# Tuning a minibinder against a Cryobacterium monooxygenase

The target is an antibiotic biosynthesis monooxygenase from Cryobacterium.

Target sequence: MLEYTTFFWSVKVCQIDYAQPISRDLNLFGALVPITAFLDIHVKPESLAEAPDVIHDTLLATRAFDGCLGVDVLVDTEDPTHFVLVEKWISLDHDTAYRTYRAGPGKSSLGTILSGTPVLTKFEIATDI

Starting minibinder sequence: SALLEEALRRLRELGFSERLVEAVRSYLEDPAWERHGFTEVKLRIVEQFPDLSDEEAEQVYEVLKAYYQARAEAAAQ

All structures and binding outcomes described here are computational estimates, and none has been measured.

## Trial 1: E34Y and L43M

The binder's E34 lies in a loop and its L43 in helix 3. Neither has contacts we can assign, because the starting design cannot be placed reliably on the target. The pair is predicted to be neutral. The placement stays uncertain, and neither replacement is kept.

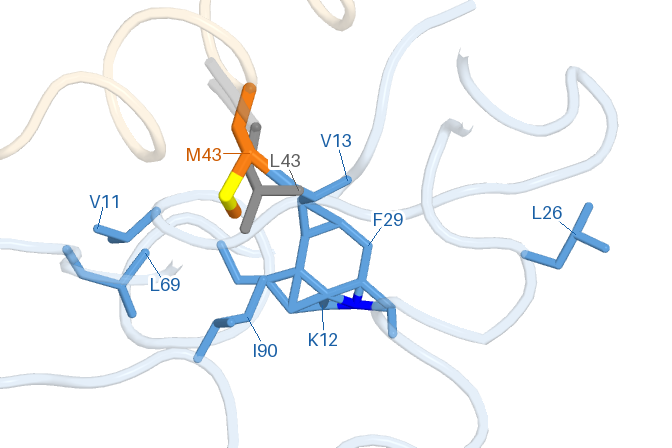
L43M near target V11, V13, F29 and L69, with the old side chain gray, the new one orange and target residues blue. Here and below, any dashes link polar atoms that lie close in one sampled model; the description keeps to bonds found in a majority of the models.

## Trial 2: E40A

E40, in binder helix 3, likewise has no assignable partner. Trimming it to alanine is predicted to be beneficial, and the variant becomes the parent sequence. A defined pose emerges, with A40 resting against L69 on a target strand. A methyl group probably suits that leucine better than a long side chain whose charge is costly to bury.

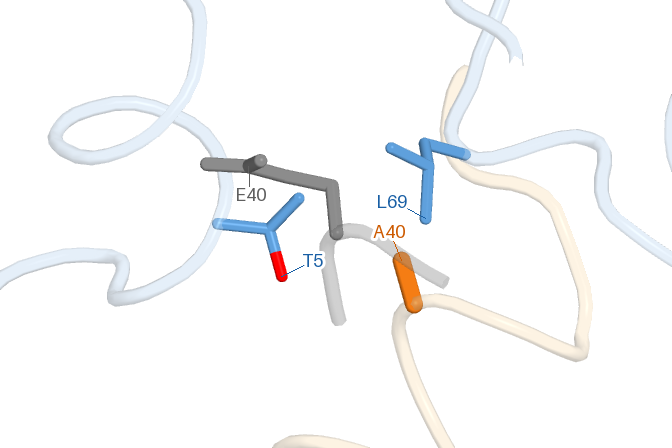
E40A with target T5 and L69.

## Trial 3: L52A

The binder's loop residue L52 hydrogen-bonds through its backbone to target R24. Alanine here is predicted to be harmless, and the parent sequence stays. The binder shifts and A52 has no lasting contact, which suggests that this bond is dispensable.

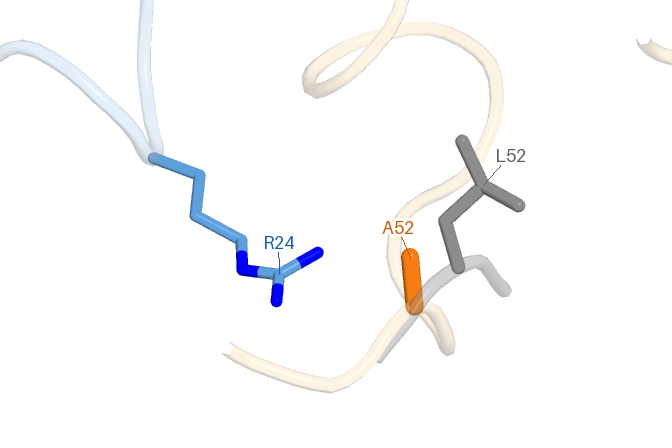
L52A with target R24.

## Trial 4: F38Y and D51E

F38, in binder helix 3, makes a main-chain hydrogen bond with target R63 and lies against A64, F65 and D66. The binder's loop residue D51 only grazes target R24. Together the replacements are computed to be neutral and are not adopted. In a shifted pose, Y38 keeps the main-chain bond and the contact with A64, while E51 finds no regular partner. Either aromatic ring seems acceptable here.

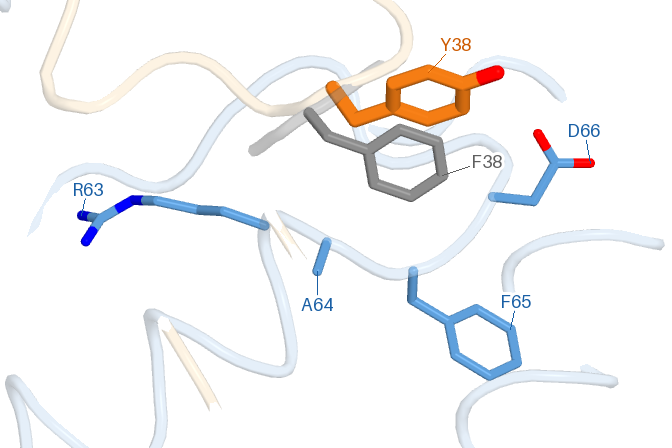
F38Y with target R63, A64, F65 and D66.

## Trial 5: T39S and A40S

In binder helix 3, T39 hydrogen-bonds to the backbone of target G67 and contacts G67 and L69, while A40 also leans on L69. The double serine variant is expected to be a weaker binder, and its pose becomes uncertain. Serine keeps threonine's hydroxyl but lacks its methyl, and it makes position 40 polar. Either change could spoil the nonpolar fit around the target leucine.

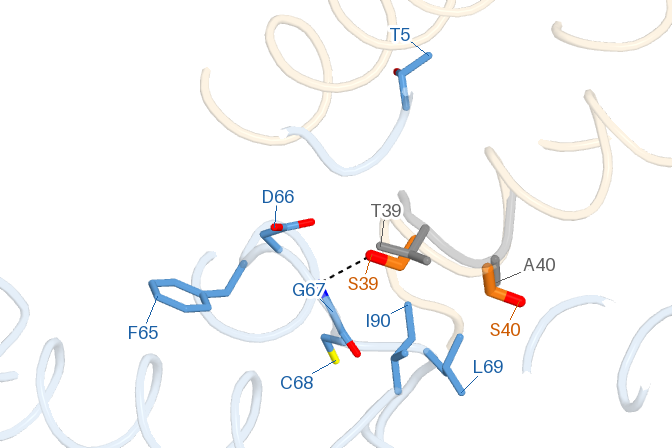
T39S and A40S with target G67, C68 and L69.

## Trial 6: A32N and P50D

Both binder positions lie in loops, with A32 touching target E3 and the backbone of P50 hydrogen-bonding to target R24. The pair is predicted to be deleterious, and no reliable pose remains. Removing proline may loosen its loop, or asparagine may fit poorly beside E3, but the two effects cannot be separated.

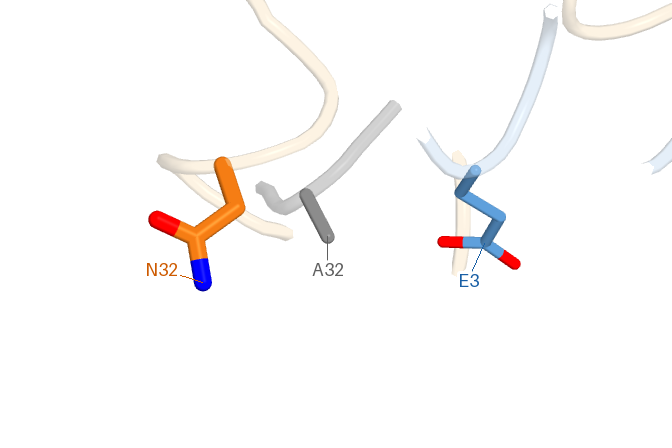
A32N with target E3.

## Trial 7: A40L and A75L

The binder's A40 sits against target L69, and A75, in helix 4, brushes target D57 and L60. Enlarging both to leucine is computed to be unfavorable and leaves the binder without a settled position. Position 40 may have room only for a small side chain, although L75 could also be responsible.

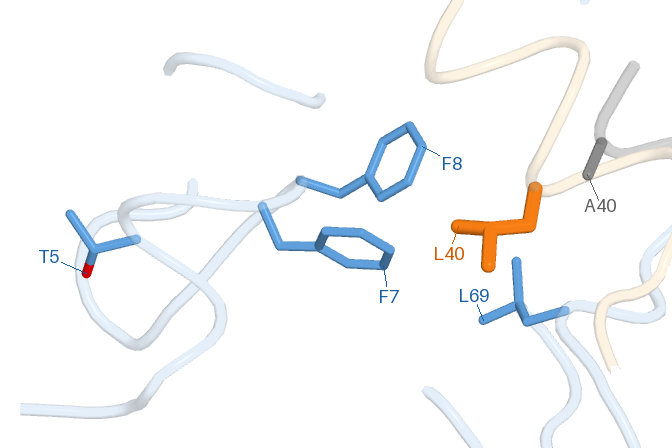
A40L with target T5, F7, F8 and L69.

## Trial 8: F38N and P50L

The binder's F38 ring covers target A64, F65 and D66, and the P50 backbone bonds to target R24. This variant is inferior by the score. The pose moves, and L50 has no persistent contact. N38 keeps the main-chain bond to R63 and still touches A64, even adding a hydrogen bond to its backbone. That bond may be poor compensation for an aromatic surface, though the loss of proline confounds the comparison.

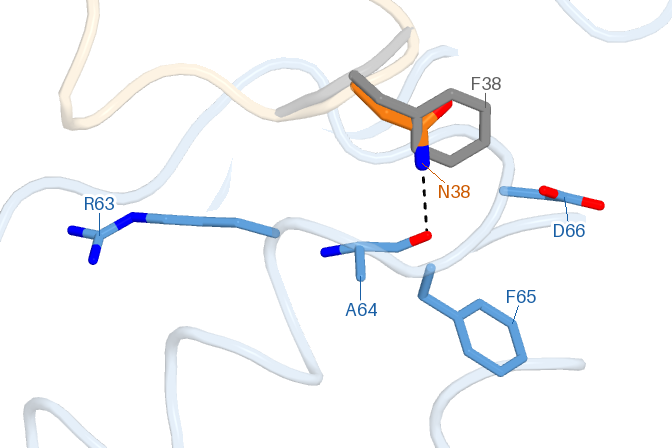
F38N with target R63, A64, F65 and D66, the old binder superposed on the new pose.

## Trial 9: G37E

G37, in the binder loop before helix 3, forms a backbone-to-backbone hydrogen bond with target L69. Glutamate here is predicted to be very harmful, and the complex is no longer well defined. This replacement comes alone, so the effect belongs to position 37. Glycine probably lets the loop approach the target strand closely, or adopt backbone angles that other residues resist.

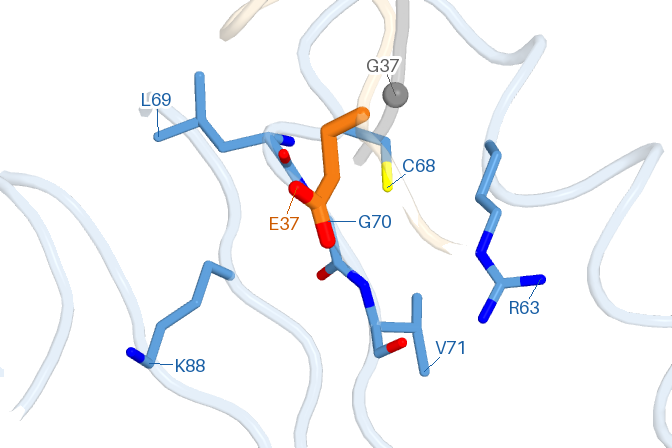
G37E with target C68, L69, G70 and V71, the variant superposed on the earlier pose.

## Trial 10: D54M and A75V

In binder helix 4, D54 forms a salt bridge with target R24, and A75 lightly touches target D57 and L60. The combination is predicted to be deleterious. As the binder shifts, V75 makes fuller contact with D57 and L60, but M54 has no stable partner. The added packing plausibly fails to repay the lost charge pair.

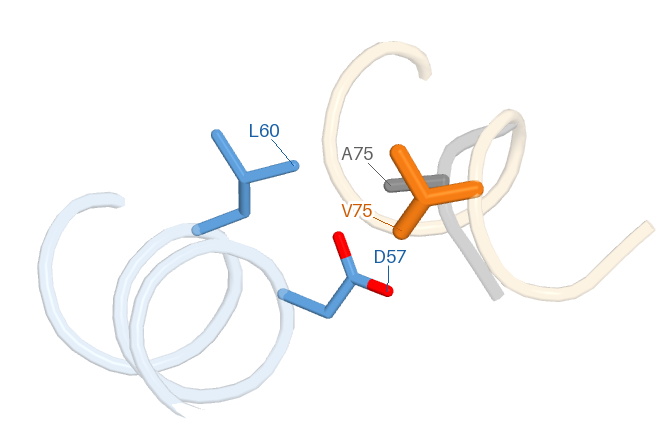
A75V with target D57 and L60, the old binder superposed on the new pose.

## Trial 11: T39A and E47R

The binder's T39 donates a hydrogen bond to the backbone of target G67 and contacts L69, while E47, further along helix 3, skims target I16. A weaker binder is expected from this pair. In the altered pose, A39 touches target G67 and I90 and makes a main-chain bond with C68, while R47 lies against target P21 and pairs with D25. These new contacts apparently do not make up for the old arrangement, perhaps because the threonine hydroxyl is gone.

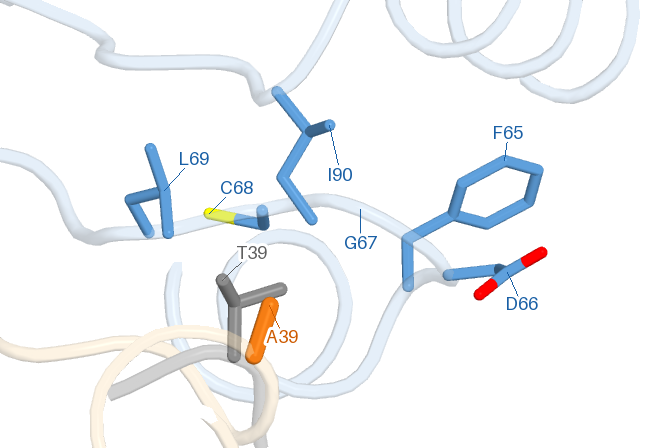
T39A with target G67, C68, L69 and I90.

## Trial 12: D54S and K65A

Both replacements remove a charge from binder helix 4, where D54 pairs with target R24 and K65 just reaches target A64. The result is computed to be unfavorable, with no dependable pose. Both variants lacking D54 now fare worse, consistent with a useful salt bridge, though each carries a second replacement.

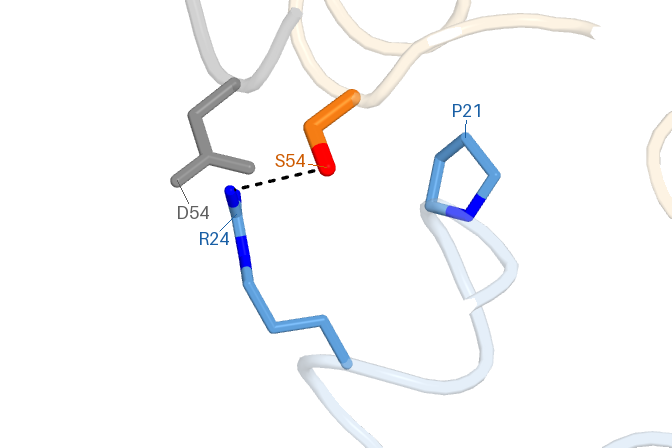
D54S with target P21 and R24.

## Trial 13: K65T and Y68K

The binder's K65 makes glancing contact with target A64, and Y68, a turn further along helix 4, lies over target R63 and A64. This variant is far inferior by the score and cannot be placed with confidence. A likely contributor is the exchange of a broad ring for a positive charge beside the target arginine, although T65 may add to the damage.

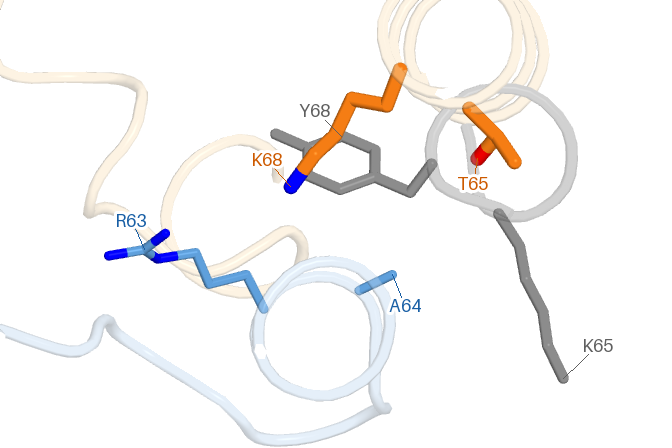
Y68K and K65T with target R63 and A64.

## Trial 14: K42F and Q69D

K42, in binder helix 3, has no consistent target contact, and Q69, in helix 4, only brushes target A64. The pair is predicted to be helpful and joins E40A in the parent sequence. F42 still has no regular partner, and D69 remains marginal to A64. The pose shifts, however, so that binder L43 meets target W9 and binder K65 hydrogen-bonds to the backbone of A64. The benefit seems indirect, and the new residues' own contacts do not explain it.

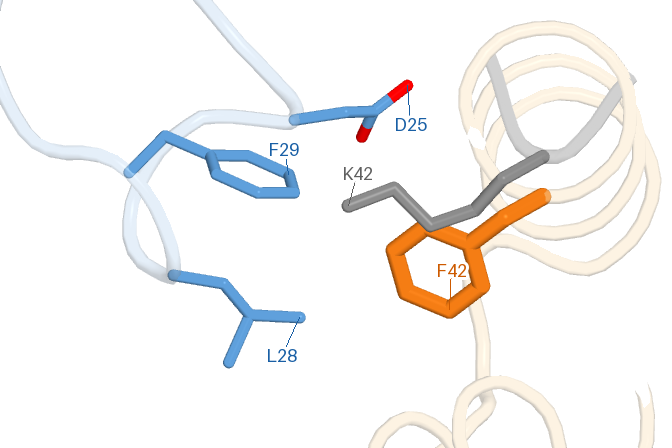
K42F with target D25, L28 and F29.

## Trial 15: H36I

The binder's loop residue H36 makes only light contact with target R63, L69 and G70. Isoleucine here is predicted to be strongly deleterious, and the pose becomes unreliable. Such slight contacts hardly explain the loss. Histidine's shape or polarity may help hold the neighboring backbone against the target strand.

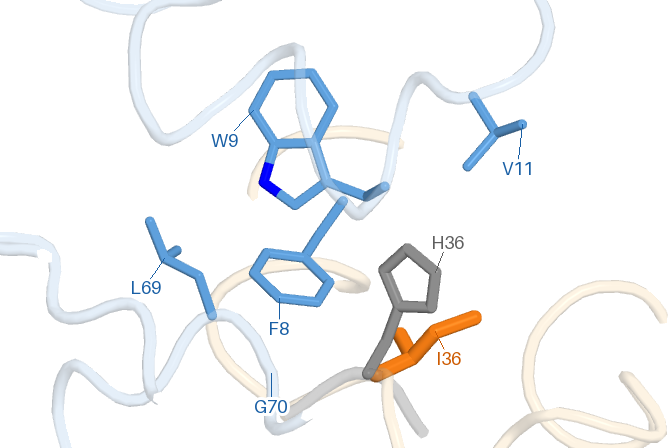
H36I with target W9, L69 and G70, the variant superposed on the earlier pose.

## Trial 16: H36F and F42W

The binder's H36, at the fringe of target R63, L69 and G70, becomes phenylalanine, while F42, which has no firm contact, becomes tryptophan. The variant is expected to be a much weaker binder, and no convincing pose is found. W42 may contribute, but the isoleucine result also suggests that a purely hydrophobic side chain cannot stand in for histidine.

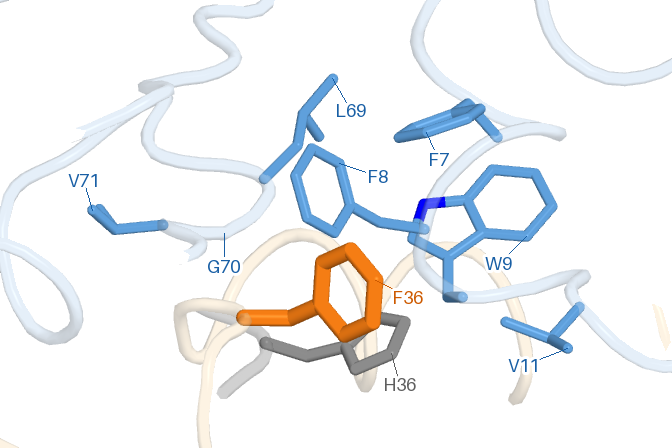
H36F with target F8, W9, L69 and G70, the variant superposed on the earlier pose.

## Trial 17: K65R and Y68D

In the current parent sequence, K65 bonds to the backbone of target A64 and forms a salt bridge with D66, while binder Y68 rests on A64. These replacements are computed to be highly unfavorable, and the binder loses its defined placement. Arginine preserves the charge at 65, so suspicion falls on the missing tyrosine. Charges of both signs at 68 now accompany large losses, though always with a change at 65.

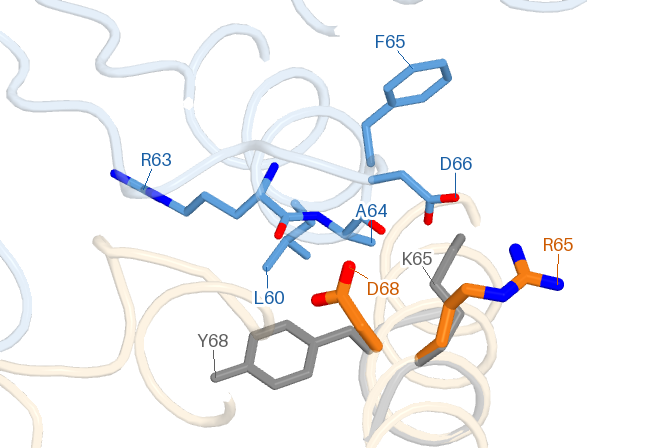
K65R and Y68D with target R63, A64 and D66, the variant superposed on the earlier pose.

## Trial 18: R35L and E47T

The binder's loop residue R35 uses its backbone to hydrogen-bond with target R63 and V71, and its side chain to pair with D72. Binder E47 has no sustained contact in this pose. The pair is predicted to be very harmful, leaving the complex unresolved. Leucine offers the D72 carboxylate no polar partner, a plausible cause, although threonine could also destabilize helix 3.

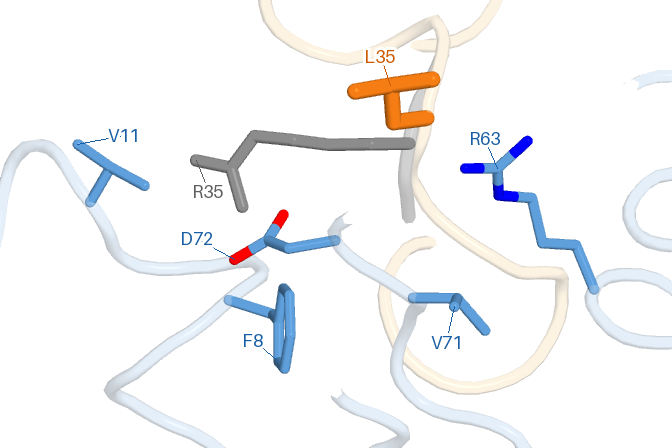
R35L with target R63, V71 and D72, the variant superposed on the earlier pose.

## Trial 19: R35N and V63Q

The binder's R35 again starts with its salt bridge to target D72 and its backbone bonds to R63 and V71, while V63, in binder helix 4, makes no steady contact. This variant is far superior by the score and becomes the parent sequence. N35 keeps the backbone bonds and hydrogen-bonds to both R63 and D72. The pose shifts, bringing binder Y68 onto target R63 and parting binder L43 from W9. An amide can both donate and accept hydrogen bonds, so it may suit this mixed-charge site better than arginine. Q63 remains off the interface, but an indirect contribution cannot be excluded.

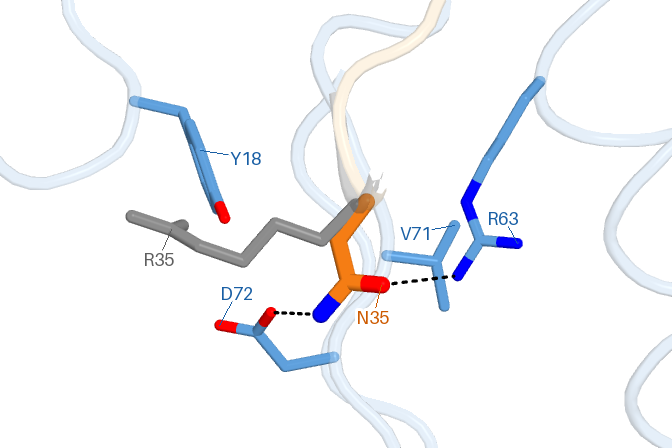
R35N with target Y18, R63, V71 and D72, the old binder superposed on the new pose.

## The resulting design

The best design carries R35N, E40A, K42F, V63Q and Q69D. It has a confidently modelled interface and is expected to be a much stronger binder than the starting sequence.

Final sequence: SALLEEALRRLRELGFSERLVEAVRSYLEDPAWENHGFTAVFLRIVEQFPDLSDEEAEQVYEQLKAYYDARAEAAAQ

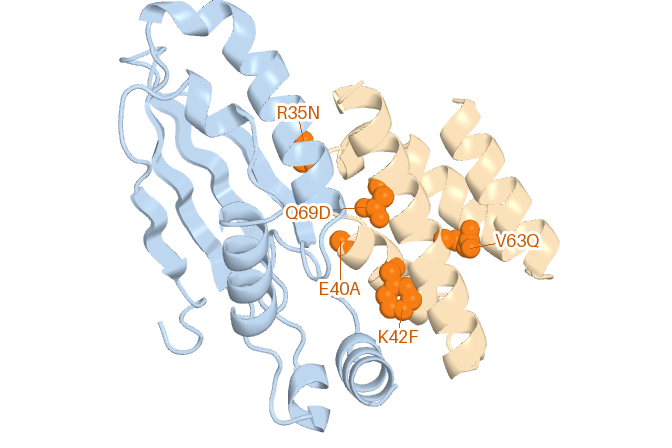
The final complex, with the target pale blue, the binder pale orange and side chains that differ from the start as orange spheres.

## What this target wants from a binder

The predictions favor a close fit of binder residues 35 to 40 against the target's helix, loop and strand from R63 to D72. Position 35 appears to want a polar side chain, with asparagine bridging target R63 and D72. Histidine is preferred at 36, where it now contacts target Y18, and glycine at 37, where the backbone bonds to target L69. An aromatic residue at 38 covers target A64, threonine at 39 bonds to the backbone of target G67, and a small nonpolar residue at 40 fits against target L69.

Binder helix 4 supports this core. Y68 lies on target R63 and A64, Y61 and K65 engage target D66, and A72 meets target L60 and A61. An acidic residue seems useful at 54, whose partner in the final pose is target K12. From helix 3, L43 and R44 reach target I16, and E47 touches target C14.

The predictions argue most directly against glutamate at 37 or 40 and isoleucine at 36. Paired replacements also caution against phenylalanine at 36, leucine at 35 or 40, a charge at 68, and giving up T39, P50 or D54.